Mutating a minibinder against small nuclear ribonucleoprotein E

The target is small nuclear ribonucleoprotein E: MSSKVQKIMVQPINLIFRYLQNKSRVQIWLFDKTDLRIEGQIIGFDEFMNLVLESAEEVDVKNNTRVKVGRLLLKGDNITLIQGVEQ

The starting binder is a 66-residue miniprotein: NKFLEFFKKRNYKLSEERKERVSEIIEELFYDVGYSVEDLVQALSFFFIKHGVDIEEFVDFVRKLQ

Folding the sequences together gives this model.
């Protein structure tokens, strides 16, 4: 068993702060639109778990297309999961 | 879906629709893609914090499936 799981279990907020501090580019899955994902660099985050993304793109999973949208505020209530992306 | 049962048996701040949606995602990632419990926690940490999900309970549950 990995001790990394124990550290993640104790300090899950540190994973989110790591994305914020590094301005990591992530792909975000949404509750409201299962065919749409948002990809961008996390540059801000608030106490209500809303995210501000920079250089954001809307990713249409069904048609495999992308639309650049620039800066985007995502409401935390609509976020299902967050994955880091390779550059 | 055992992940759906996990969320239904607990009093987390989740609608039934969201329990169903996230449970389907977790089952696909875990069984079909092969995510470790560490991978699941990392991807869903924001969701867990937002909805008050006890990560230790979730990890314990996943480990019992293995």
């Amino acid at each position: 068993m990995s001790s990394k799981v124990q550290k993640i279990m104790v300090q899950p907020i540190n994973l989110i702060f790591r994305y914020l501090q590094n301005k990591s580019r992530v792909q975000i899955w949404l509750f409201d639109k299962t065919d749409l994902r948002i990809e961008g660099q996390i540059i801000g985050f608030d106490e209500f778990m809303n995210l501000v993304l920079e250089s954001a793109e809307e990713v249409d999973v069904k048609n495999n297309t992308r639309v650049k949208v620039g800066r985007l505020l995502l409401k935390g209530d609509n976020i299902t999961l967050i994955q880091g992306v390779e550059q | 879906n055992k992940f759906l049962e996990f969320f239904k048996k607990r009093n987390y701040k989740l609608s039934e629709e969201r329990k169903e949606r996230v449970s389907e995602i977790i089952e696909e990632l875990f069984y079909d893609v092969g995510y470790s419990v560490e991978d699941l926690v990392q991807a869903l940490s924001f969701f867990f914090i937002k909805h008050g999900v006890d990560i230790e309970e979730f990890v314990d549950f996943v480990r019992k499936l293995q």

All structures here are predicted, and each outcome comes from comparing computed interface scores, so neither is a measurement.

What happens when the starting binder takes E38D and F46Y, both in its third helix? The score is essentially unchanged, so the starting design remains the template, the best design so far and the one on which the next trial is built. The shorter D38 gives up the contact with target V5 and only grazes target I8. Binder F46 sits in a hydrophobic pocket formed by target I16, M49, L51, I79 and I82. Tyrosine keeps these contacts and adds a hydrogen bond to the backbone of target M49, so the pocket appears to have room for a hydroxyl, although the pair brings no net gain.

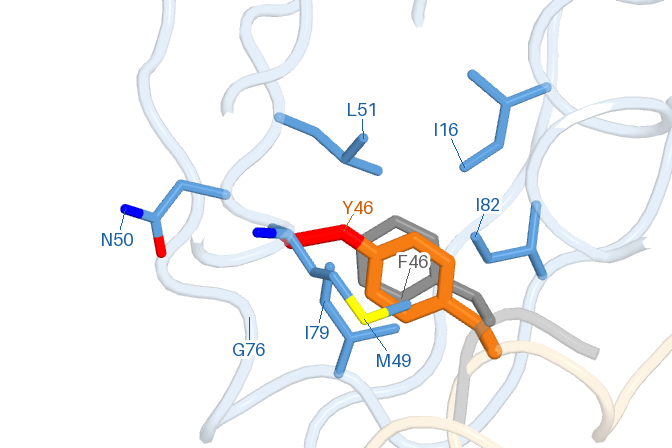
F46Y among target I16, M49, L51, I79 and I82, with the old side chain gray, the new one orange and target residues blue. Throughout, dashed lines are the polar contacts of just the one model drawn; only those that persist from model to model count as bonds in the text.

What does Q42E do on its own? This variant is predicted to bind far better and becomes the template. Glutamate is close to glutamine in shape and still rests against target L15 from the third helix, but its negative charge also allows a salt bridge with target K4. That charge pairing is the likely source of the gain, which comes even though binder K50 loses its hydrogen bond to the backbone of target F48.

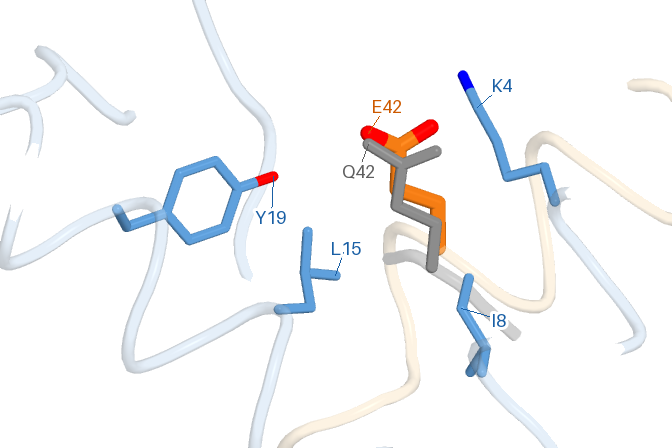
Q42E with target K4, I8, L15 and Y19.

How does the binder fare with R18Y and F46W? The pair is computed to be unfavorable and is dropped. In the second helix, binder R18 lies against target F31, forms a salt bridge with target D32 and donates a hydrogen bond to the backbone of target D77; tyrosine retains only the F31 contact. Binder W46 still occupies the pocket, reaching target F45 and bonding to the backbone of target M49 while losing touch with target G76. The cost could come from the lost polar contacts, the bulkier ring or both.

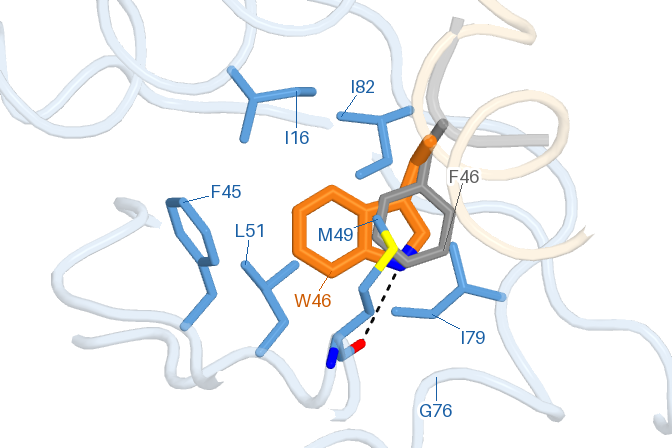
F46W among target I16, F45, M49, L51, G76, I79 and I82.

What about I25R together with F46V? The result is inferior by the score, and the template stays. Binder I25, in the second helix, touches W29 and T80 on the target's strands, whereas arginine touches only W29. Valine at binder position 46 no longer reaches target L51 or G76, which suggests an underfilled pocket. New contacts elsewhere, including a salt bridge from binder E42 to target R18, do not make up the difference, and the blame cannot be divided between the mutations.

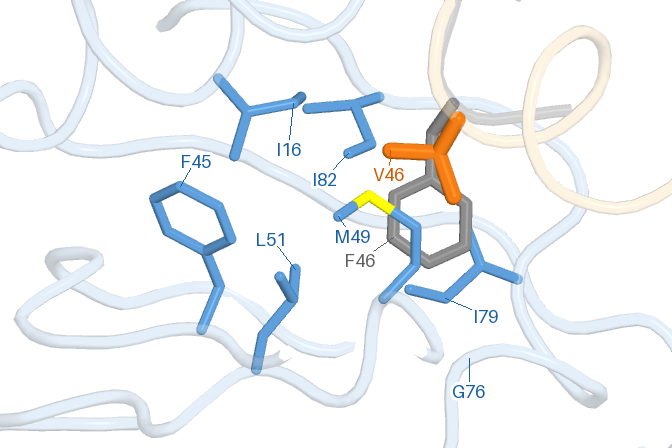
F46V with target I16, M49, L51, G76, I79 and I82.

What follows from combining I25L, L44K and F46R? This design is predicted to bind far worse and is discarded. It cannot be placed reliably on the target, so there are no new contacts to interpret. In the template, binder I25 meets target W29 and T80, binder L44 leans on target L81, and binder F46 fills the hydrophobic pocket. Burying charge is costly, so the positive side chains at 44 and 46 are more plausible culprits than the conservative I25L, though none is tested alone.

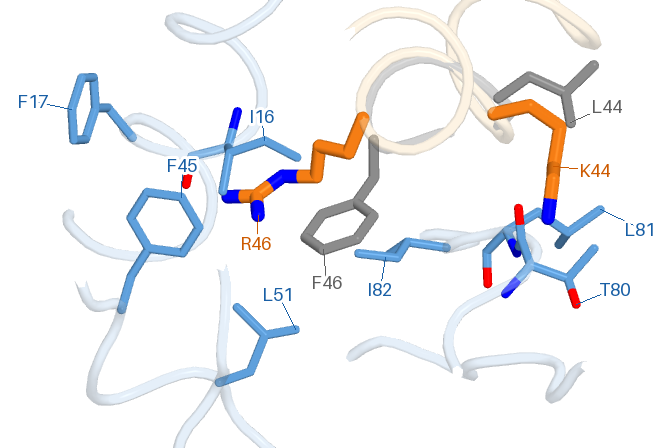
F46R and L44K laid onto the template's pose, with target I16, L51, T80, L81 and I82.

How do R18K and S45A compare with the template? Together they are computed to be favorable, and both are carried forward. Binder K18 keeps the contact with target F31 and the bond to the backbone of target D77, while its salt bridge moves from target D32 to D77. In the third helix, binder S45 only brushes target I8, P12 and L15, and alanine brushes just L15. Alanine favors helices and may suit these nonpolar neighbors better than a hydroxyl does. Binder K50 also regains its bond to the backbone of target F48, but either mutation could account for the gain.

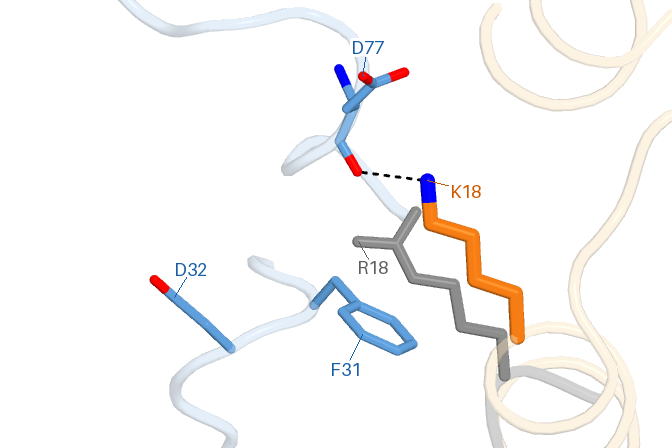
R18K beside target F31, D32 and D77.

What is the effect of A43R, F47L and K50V, all in the third helix? The combination is superior by the score and becomes the new template. Binder R43 preserves alanine's main-chain hydrogen bond with target I82, and its long side chain now lies along target L81 and Q83 and hydrogen bonds to Q83. Binder F47 touches target T80, while L47 has no consistent partner on the target. Binder V50 stays against target M49, G76 and D77 but gives up lysine's salt bridge to D77 and its bond to the backbone of target F48. The added reach at 43 may outweigh these losses, although the trial does not separate the three mutations.

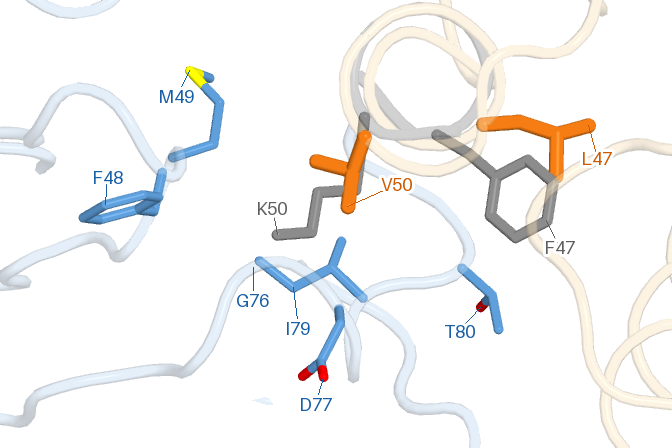
K50V and F47L with target F48, M49, G76, D77, I79 and T80.

What does the binder mutation F48Y do? The prediction is about level with the template, which is retained. Either ring rests against target P12 from the third helix, and the added hydroxyl finds no bonding partner on the target. Some contacts shift elsewhere, with no net effect.

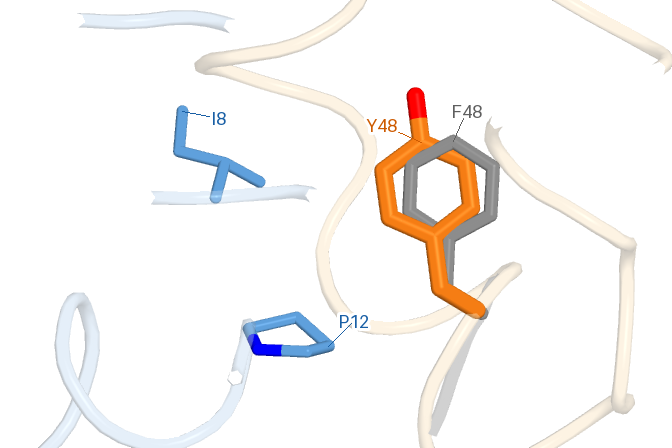
F48Y beside target I8 and P12.

How does F46I fare when paired with E56Y? The variant is predicted to bind worse and is set aside. Binder I46 holds on to target M49, I79 and I82 but loses I16, L51 and G76. In the binder's fourth helix, position 56 touches target M9 as either glutamate or tyrosine. The contacts therefore point toward position 46, where a short branched side chain seems a poor substitute for a flat ring, though E56Y may contribute.

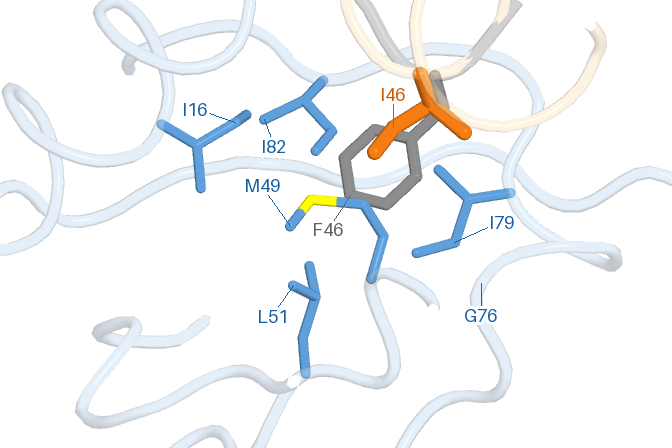
F46I among target I16, M49, L51, G76, I79 and I82.

What if K18M removes the charge at binder position 18? The mutation is computed to be neutral, and the template keeps its lysine. Methionine still lies against target F31 but cannot donate the hydrogen bond to the backbone of target D77, and binder H51 picks up such a bond instead. A positive charge at 18 thus looks dispensable in this template, perhaps because the packing survives and H51 compensates.

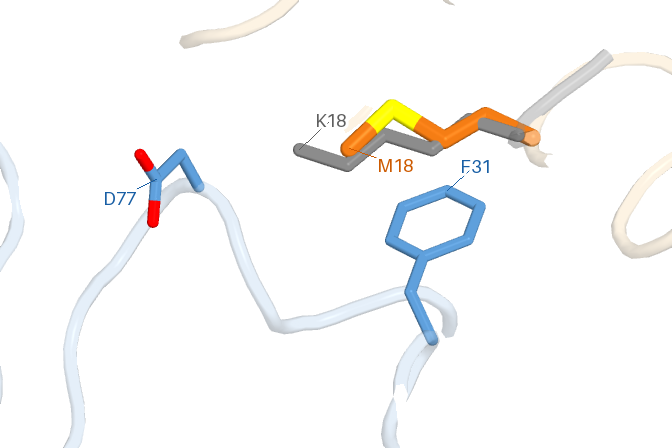
K18M with target F31 and D77.

What comes of F46H with I55T? The score hardly moves, and neither mutation is adopted. Binder H46 loses target I16 but retains M49, L51, G76, I79 and I82, and it hydrogen bonds to the M49 backbone. As with tyrosine, a flat ring with a polar group appears acceptable here. In the fourth helix, binder I55 sits against target P12, while the smaller threonine only skims target V10 and P12.

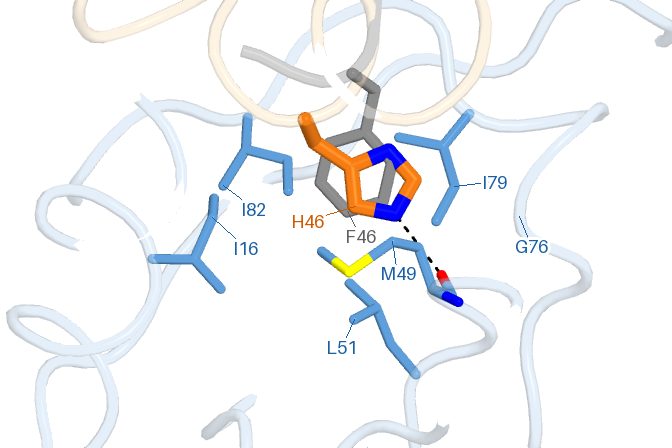
F46H among target I16, M49, L51, G76, I79 and I82.

Where do E38A, V50T and E56R leave the design? They are computed to be unfavorable, so the template is unchanged. Binder A38 loses the contact with target I8 and scarcely reaches target V5, while binder R56 still touches target M9. Binder V50 fits against target M49, G76 and D77, but threonine, similar in size and more polar, makes only glancing contact with M49 and G76. Binder R43 also loses its hydrogen bond to target Q83. Looser packing at 38 and 50 is a reasonable explanation, with no single mutation isolated.

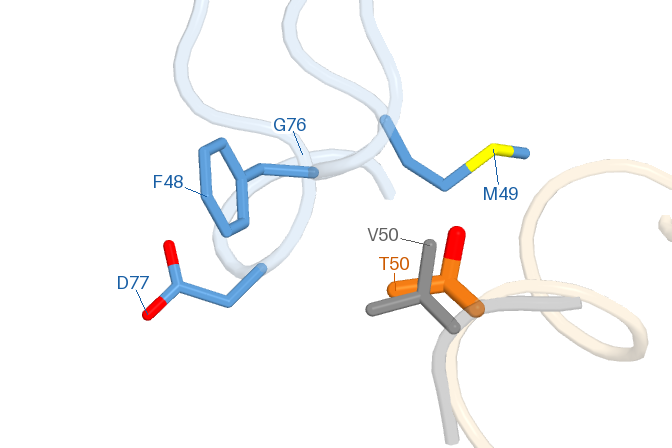
V50T beside target F48, M49, G76 and D77.

How does the binder respond to R21K, R43N and I49L? It is predicted to bind about as well as before, and the template stands. In the second helix, binder K21 keeps arginine's packing and backbone hydrogen bond with target F31 but loses target T34. Binder N43 no longer reaches target L81, yet it preserves the hydrogen bonds to target I82 and Q83, and binder I25 and L29 now meet L81. Binder L49 touches target P12, I13 and M49 just as isoleucine does. Each replacement seems to cover most of its predecessor's role.

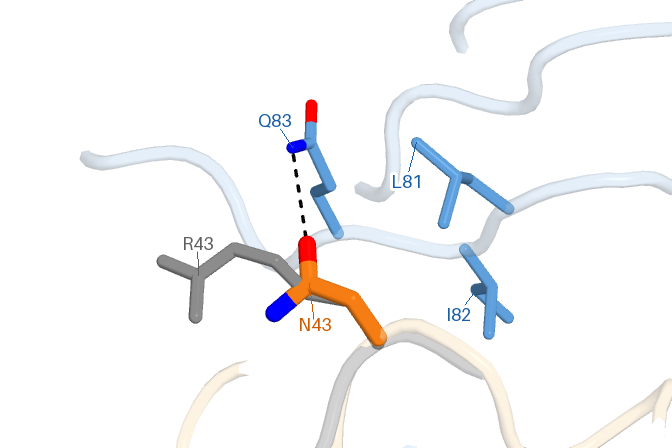
R43N with target L81, I82 and Q83.

What do R21T, V41M and R43W do together? This set is inferior by the score and is not kept. Binder T21 still touches target F31 but loses the bond to its backbone and the contact with target T34. Binder W43 keeps the main-chain bond to target I82 and rests on target Q83, without the Q83 hydrogen bond or the L81 contact. Binder M41 reaches target M9, where valine only grazes target I8. The missing hydrogen bonds, both preserved by K21 and N43 in the previous trial, may explain the decline.

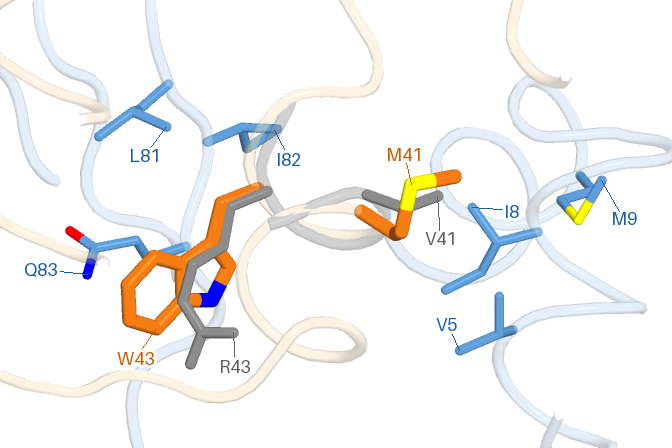
R43W and V41M with target V5, I8, M9, L81, I82 and Q83.

What happens with R21A and F46V? Predicted binding is worse, and the template remains. Binder A21 touches target F31 but lacks the backbone bond and the contact with target T34. Binder V46 loses target I16, L51 and G76, and nearby binder V50 slips away from target G76 and D77. Both mutations remove contacts, so either may be responsible.

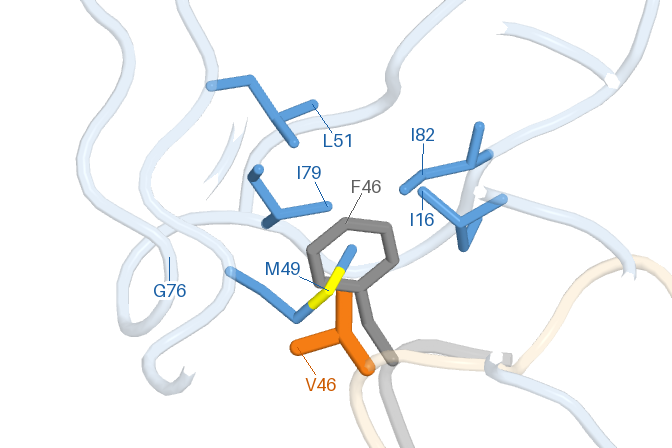
F46V among target I16, M49, L51, G76, I79 and I82.

And what does R21K do alone? It makes no appreciable difference to the score, so arginine stays. Lysine again lies against target F31 and bonds to its backbone while losing target T34. This suggests that the T34 contact matters little, and that any cost of threonine or alanine here has more to do with the lost hydrogen bond.

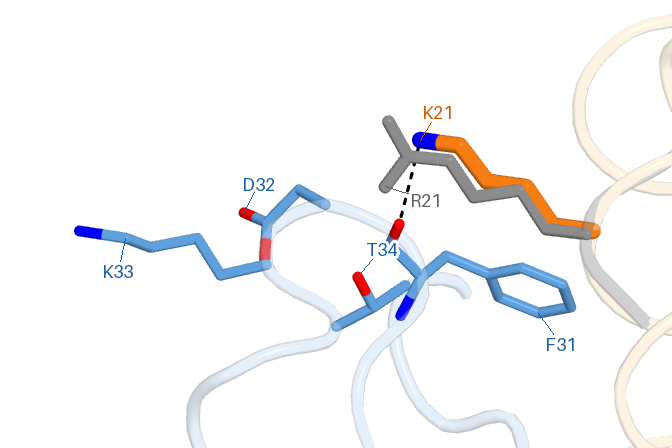
R21K with target F31, D32, K33 and T34.

Which design is best overall? It is the template carrying R18K, Q42E, A43R, S45A, F47L and K50V, which is predicted to bind far better than the starting binder and has a confidently modelled interface.

Its sequence is: NKFLEFFKKRNYKLSEEKKERVSEIIEELFYDVGYSVEDLVERLAFLFIVHGVDIEEFVDFVRKLQ

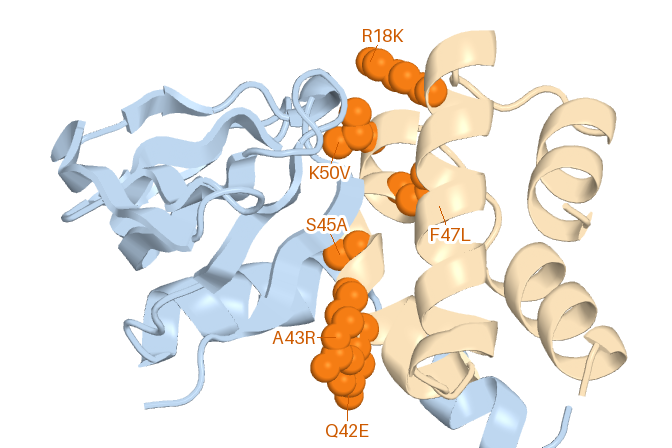
The whole final complex, with the target pale blue, the binder pale orange and the side chains that differ from the start as orange spheres.

What does this target want from a binder? The predictions favor an interface built around the binder's third helix, with a medium-sized flat ring at position 46 in the pocket lined by target I16, M49, L51, G76, I79 and I82. Phenylalanine serves, and tyrosine and histidine appear tolerated. Nearby, they favor nonpolar side chains at binder 49, against target P12, I13 and M49, and at binder 50, against target M49, G76 and D77. Glutamate at binder 42 gives the only gain traced to a single mutation, a large one, although its salt bridge to target K4 is not present in every later model.

Around this core, the predictions favor a hydrogen-bonding side chain at binder 43, arginine or asparagine, to meet target Q83 beside the main-chain bond to target I82. Target F31 is best served by arginine or lysine at binder 21, which can reach its backbone, and by a long flexible side chain such as lysine or methionine at binder 18. Isoleucine at binder 25 covers target W29 and T80.

The predictions disfavor designs with valine, isoleucine or tryptophan at binder 46, short side chains at 21, tryptophan at 43 or threonine at 50, and most strongly the design with positive charges at both 44 and 46. Each of these cautions comes from mutations made in combination, so it is firmer for the whole design than for any one residue.